A nanobody against a helix-turn-helix domain from Enterobacterales

The surface covered by this nanobody combined a stretch of helix, a loop rich in proline and a patch near the N-terminus. It offered acidic and other polar side chains, some hydrophobic ones, and exposed backbone. The target was a helix-turn-helix domain-containing protein from Enterobacterales, possibly just one domain of it. All structures and outcomes described here were computed, and none was tested in the laboratory.

Target sequence: MNREMMTLPEVARYIGVAPATLVRVLCNRGSLDGVPLPEAVDKAPPGRRHWLFHEVRQFRHALERARHQV

Starting nanobody sequence: QVQLVESGGGLVQPGGSLRLSCVASGFTVRSYSMNWFRQAPGKEREFVAGVGWYDGDTYYADSVKGRFTVSRDDAKNTVYLQMNSLKPEDTGVYYCKRGGLINGGSLWGQGTQVTVSS

Residues are numbered sequentially along each chain, without an antibody numbering scheme. At the start, the binder's CDR1 residues S33 and N35 met target E55, and N35 also hydrogen bonded to H54. CDR2 lay along the same helix at R57 and Q58, while CDR3 held the target's loop at E39. Framework residues F37 and F47 rested on target L52, and binder D62 reached target E4. Each mutant was compared with the baseline, meaning the best design up to that point.

S106N left predicted binding about the same. In CDR3, serine had hydrogen bonded to target E39 through both its backbone and its side chain. Asparagine kept the backbone bond, packed against E39 and reached the backbone of target A40. The extra reach brought no clear benefit, so the starting design remained the baseline.

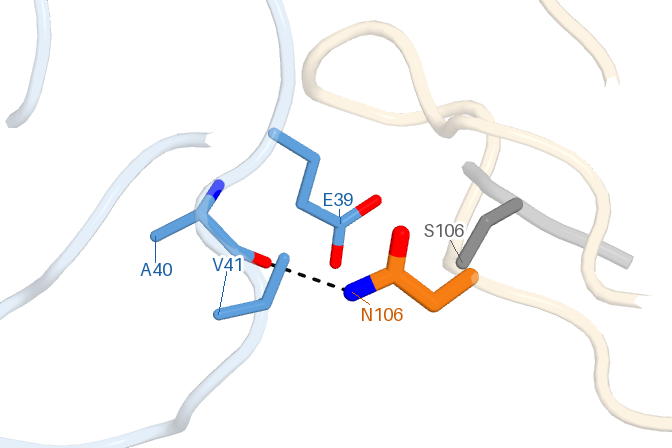
S106N beside target E39, A40 and V41, with the old side chain in gray, the new one in orange and target residues in blue. In every panel, a dashed line is a polar contact in that particular model; a bond that most other predictions lack is treated as absent in the text.

G50F+D57S+Y59R was a poorer predicted binder. In CDR2, G50 had only grazed target H54, D57 had formed a salt bridge with target R57, and Y59 had lain against F53, H54 and R57. The mutant had no reliable pose. Removing an acid and adding an arginine near the target's own arginine may have been unfavorable, as may the bulk at position 50, but these effects could not be separated.

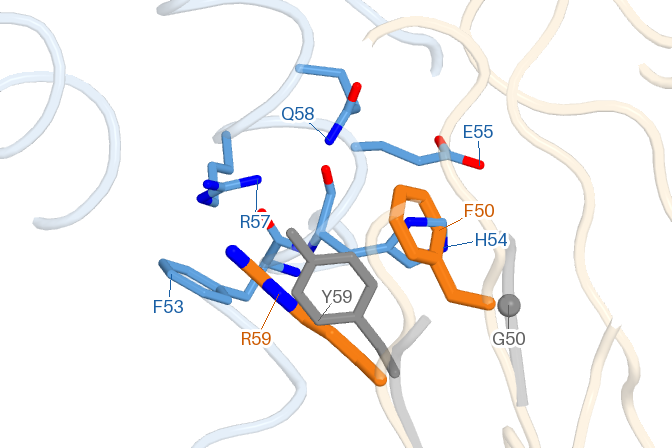
Y59R and G50F laid onto the earlier design's pose, with target F53, H54, E55, R57 and Q58.

W53R+G105S+S106N was predicted to bind more tightly and became the baseline. Binder S105 made a backbone hydrogen bond to target E39, which the glycine had hardly touched, and N106 again reached A40. In CDR2, R53 only brushed target Q58, where the tryptophan had packed, and D55 lost its salt bridge to target R57. Elsewhere, binder S33 gained a hydrogen bond to E55 and F37 packed on V41. Since S106N alone had been neutral, the gain probably required at least one of its companions.

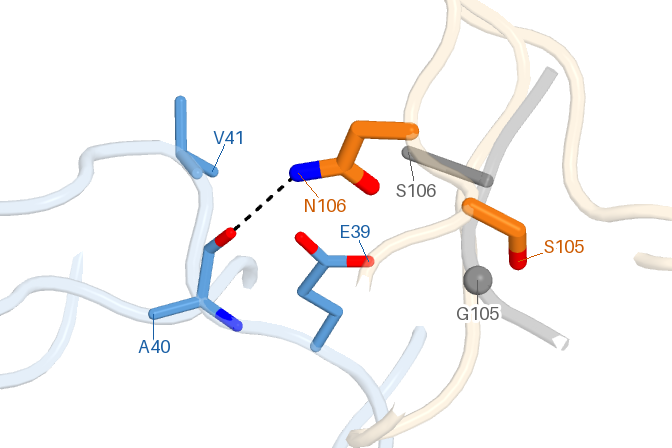
S106N and G105S with target E39, A40 and V41.

I102K gave a better predicted binder and was carried forward. The CDR3 isoleucine had lain loosely near target R29, L37 and E39, whereas lysine packed against R29. Both are positively charged, so this was no salt bridge. Lysine's long, flexible chain may have suited this partly polar spot, or its charge may have complemented nearby E39.

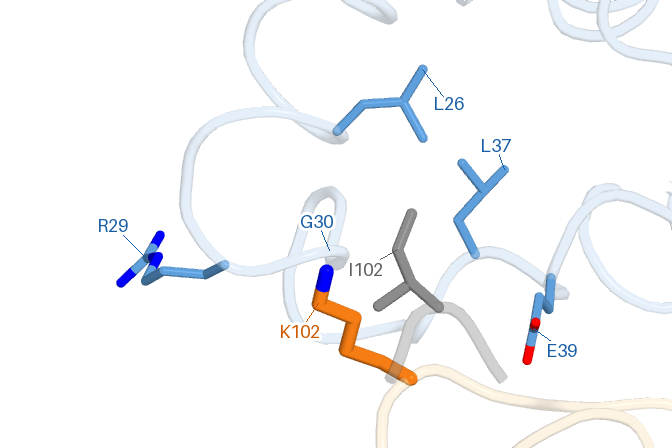
I102K among target L26, R29, G30, L37 and E39.

With G100K, the nanobody was predicted to bind far more weakly. G100 in CDR3 had formed a backbone-to-backbone hydrogen bond with target E39, and the mutant could not be placed with confidence. A lysine beside a glutamate looks attractive on paper. However, glycine permits close approach and backbone angles that other residues resist, and the bond probably depended on one of those properties.

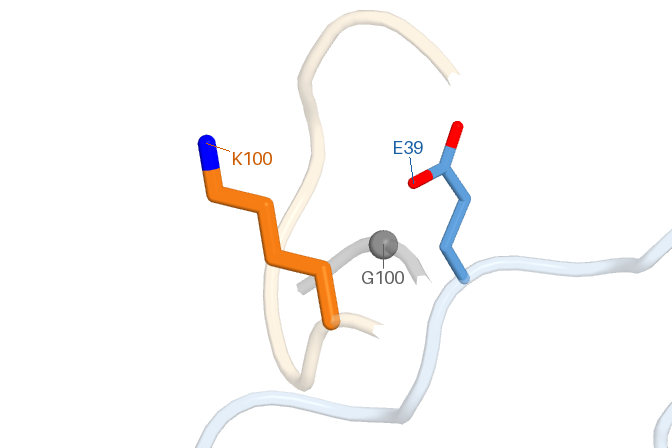
G100K beside target E39.

D55E+G100K+N106D was a much poorer predicted binder, with no dependable pose. Binder D55 had hydrogen bonded to target Q58, while G100 and N106 had both held E39. An aspartate at 106 could repel that glutamate, but G100K had already been very damaging alone, so little could be learned about the other substitutions.

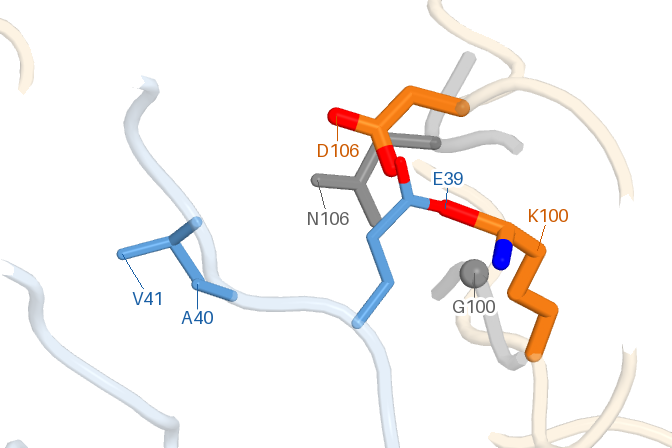
N106D and G100K with target E39, A40 and V41.

K102A+N106S was predicted to bind much more weakly. Binder A102 gave up the lysine's contact with target R29, packing instead on G30 and L37 and bonding to the L37 backbone. S106 kept only the backbone bond to E39 and no longer reached A40. Neighboring binder L101 shifted from target P38 to P36. The new contacts evidently did not compensate, although the loss could not be assigned to either substitution.

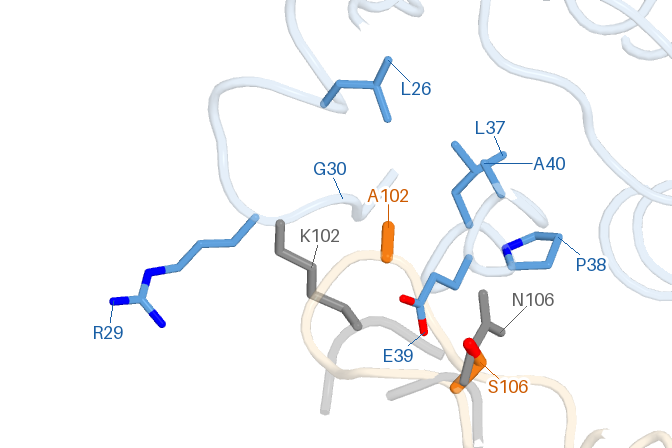
K102A and N106S with target R29, G30, L37, P38, E39 and A40.

L101I+G104V was a better predicted binder and became the new baseline. In CDR3, leucine had packed on target P38, and isoleucine packed on P36 instead. Position 104 made only glancing contact with E39 before and after, and binder R53 lost a backbone bond to Q58. Both new residues branch at the beta carbon and might have steadied the loop. The move to P36 was not a sufficient explanation, since it had also occurred in K102A+N106S.

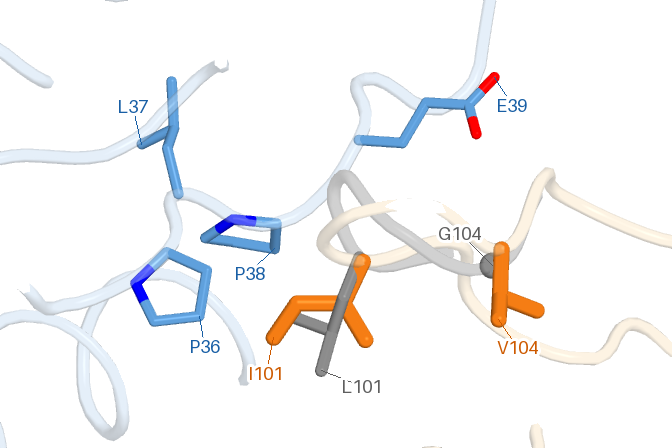
L101I and G104V along target P36, L37, P38 and E39.

G50D+G52K+G100R was predicted to bind far more weakly, and no convincing pose emerged. Binder G50 and G52 had skimmed target H54 and Q58, and G100 had bonded to the backbone of E39. Charged side chains may have crowded any of these places. The result agreed with a need for glycine at 100 without isolating it.

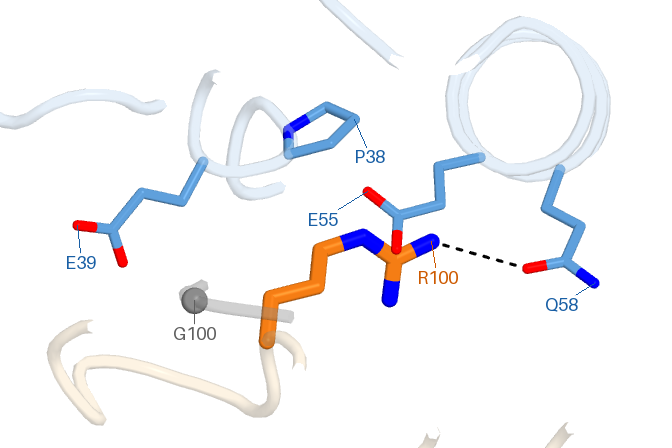
G100R with target P38, E39, E55 and Q58.

K97Y+G100K also made a far poorer predicted binder. K97, at the base of CDR3, had packed against target V41, and the mutant had no trustworthy pose. Tyrosine did not rescue the replacement of G100, but its own effect remained unknown.

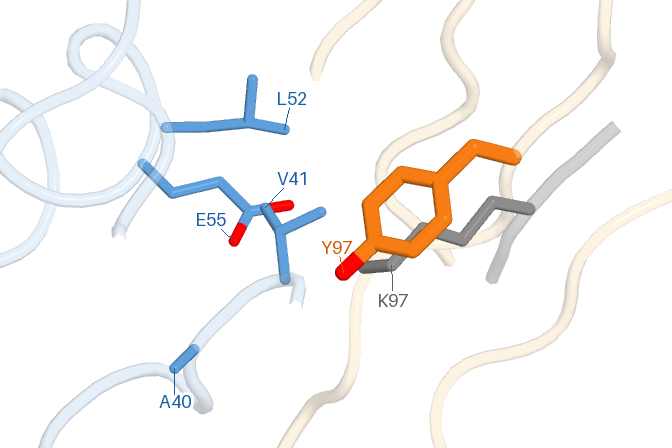
K97Y with target A40, V41, L52 and E55.

For G52V+D55N+S105G, predicted binding was much weaker. Binder V52 packed on target Q58, which the glycine had scarcely reached, but N55 lost the aspartate's hydrogen bond to that residue. Position 105, by then only lightly touching E39, lost steady contact. Farther away, framework A61 and D62 let go of target E4, suggesting that the nanobody had shifted as a whole.

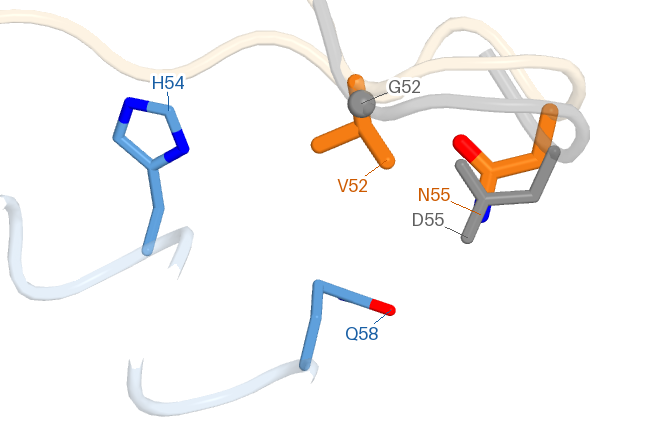
G52V and D55N with target H54 and Q58.

Y59L+N106H was a much poorer predicted binder and could not be positioned reliably. Binder Y59 had packed on target H54, and N106 had bonded to E39 and A40. A histidine ring may not reproduce the hydrogen bonds of the smaller amide, though the leucine could also have been responsible.

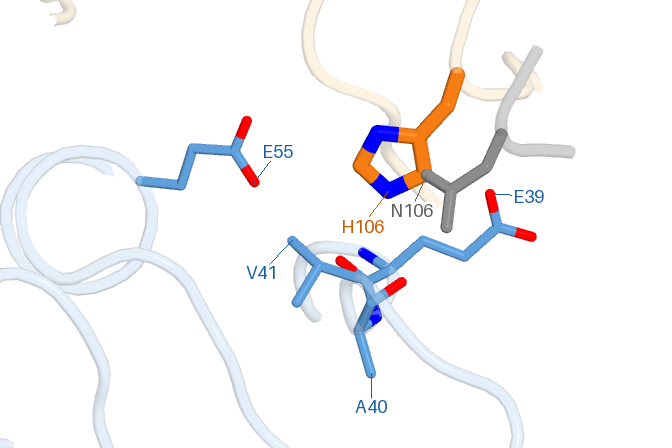
N106H with target E39, A40, V41 and E55.

N35Q+D55N+V104A was predicted to bind far more weakly. In CDR1, the longer Q35 kept its packing on target L52 and its hydrogen bond to E55, but lost the bond to H54. N55 again failed to hold Q58, and A104, like the valine, hardly touched E39. Binder Y54 gained packing on target Q58 and A62, while the framework lost F37's contact with L52 and those of A61 and D62 with E4. Asparagine's length may suit bridging H54 and E55, though it was not tested alone.

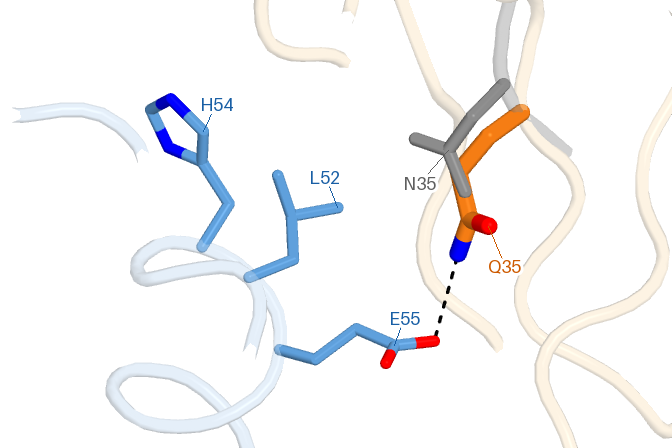
N35Q with target L52, H54 and E55.

R53Y+G100A gave a far poorer predicted binder with no credible pose. Binder R53 had made little contact with target Q58, and another aromatic residue had occupied that position in the starting design. This made G100A the likelier cause, suggesting that even a methyl group could disturb the backbone pairing with E39.

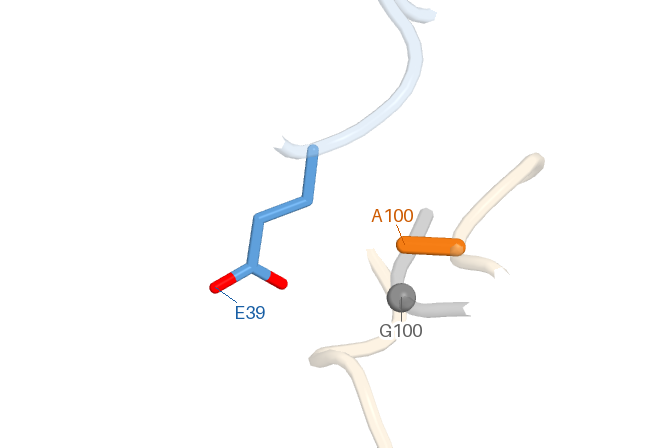
G100A beside target E39.

D57E was predicted to bind about as tightly as the baseline and was not kept. At this stage, neither acid at this CDR2 position had a steady contact with the target, which fitted the neutral result. Binder R53 regained its backbone bond to Q58, and A61 lost its packing on E4.

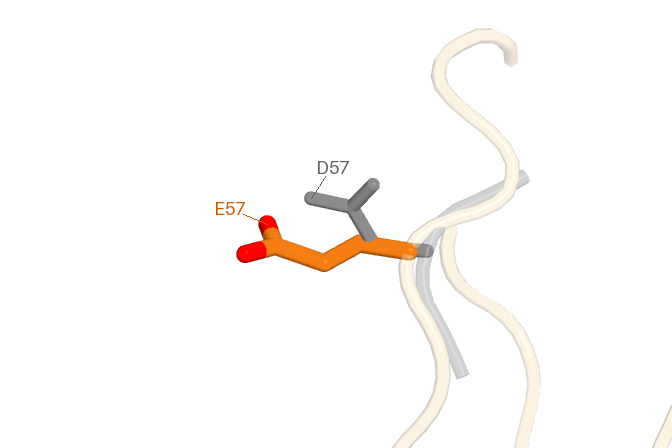
D57E, with no target residue close enough to be drawn.

V104L was predicted to bind much more weakly. Both side chains only grazed target E39, so local contacts did not explain the result. The losses were distant, with binder A61 and D62 again leaving target E4. Leucine is longer and lacks valine's beta branch, so it may have altered the shape of CDR3 and tilted the nanobody.

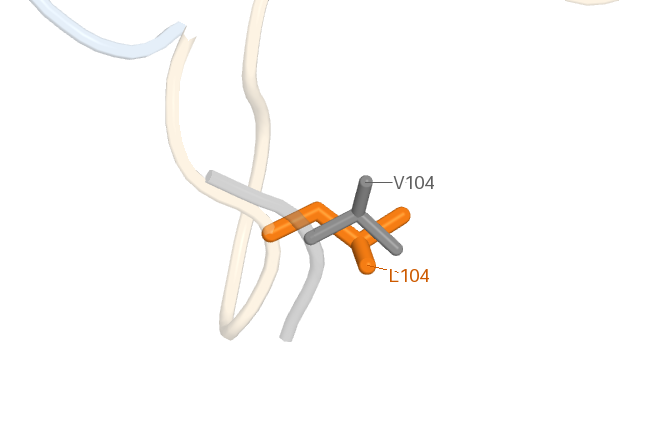
V104L, with no target residue close enough to be drawn.

S33R+Y59T+N106R was a far poorer predicted binder. Binder S33 had hydrogen bonded to target E55, Y59 had rested on H54, and N106 had held E39 and A40. No reliable pose was found. Both arginines offered opposite charge to a target glutamate, but may have been too long for sites where short polar residues already reached.

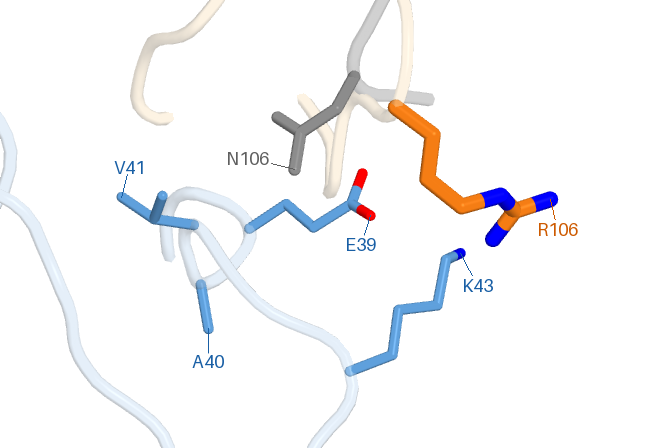
N106R laid onto the earlier design's pose, with target E39, A40, V41 and K43.

Y54G+Y59S was predicted to bind more tightly and became the baseline. Binder position 54 had no steady contact either way, and S59 still packed on target H54. Binder D57 recovered its salt bridge with R57 and R53 its backbone bond to Q58, while D55 lost its bond to Q58 and W108 its packing on V41. Removing the bulky rings may have let CDR2 settle differently against the helix, though neither substitution was tested alone.

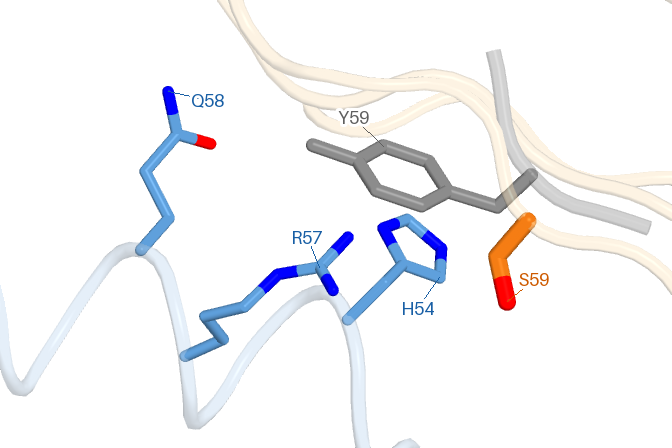
Y59S with target H54, R57 and Q58.

That mutant was the best overall, a far better predicted binder than the starting design, with a confidently modelled interface. It carried W53R+Y54G+Y59S+L101I+I102K+G104V+G105S+S106N.

Final nanobody sequence: QVQLVESGGGLVQPGGSLRLSCVASGFTVRSYSMNWFRQAPGKEREFVAGVGRGDGDTSYADSVKGRFTVSRDDAKNTVYLQMNSLKPEDTGVYYCKRGGIKNVSNLWGQGTQVTVSS

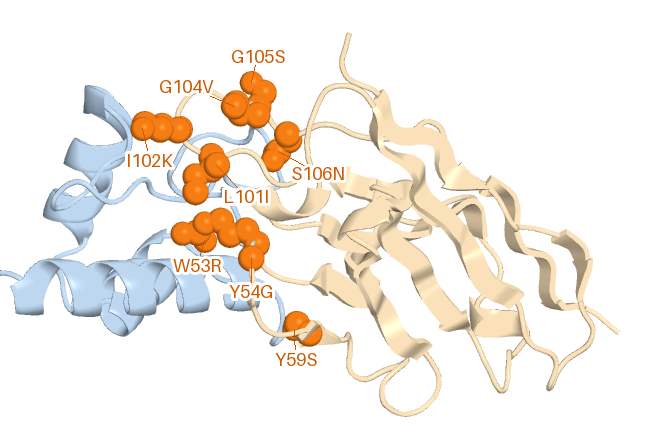
The whole final complex, with the target in pale blue, the binder in pale orange and the side chains that differ from the start as orange spheres.

Against this target, the predictions favored a CDR3 that paired closely with the loop at E39 and A40, using glycine at 100 and a compact polar residue such as asparagine at 106. They favored isoleucine at 101 and lysine at 102, both finally resting on target P36, and valine at 104. On the helix, the best design used short polar S33 and N35 for target E55 and H54, an acid at 57 for target R57, and the backbone of R53 for Q58. Tyrosine was unnecessary at 54 and 59. In the framework, aromatic F37 and F47 covered the hydrophobic patch at target L52, and D62 formed a salt bridge with R3 and a backbone bond to E4.

The clearest things to avoid were replacing G100 and putting leucine at 104. Mutants carrying D55N, or histidine, aspartate or arginine at 106, were also poorer predicted binders, though always alongside other substitutions. Beside the target's glutamates, the predictions seemed to favor a close fit over a long side chain of opposite charge.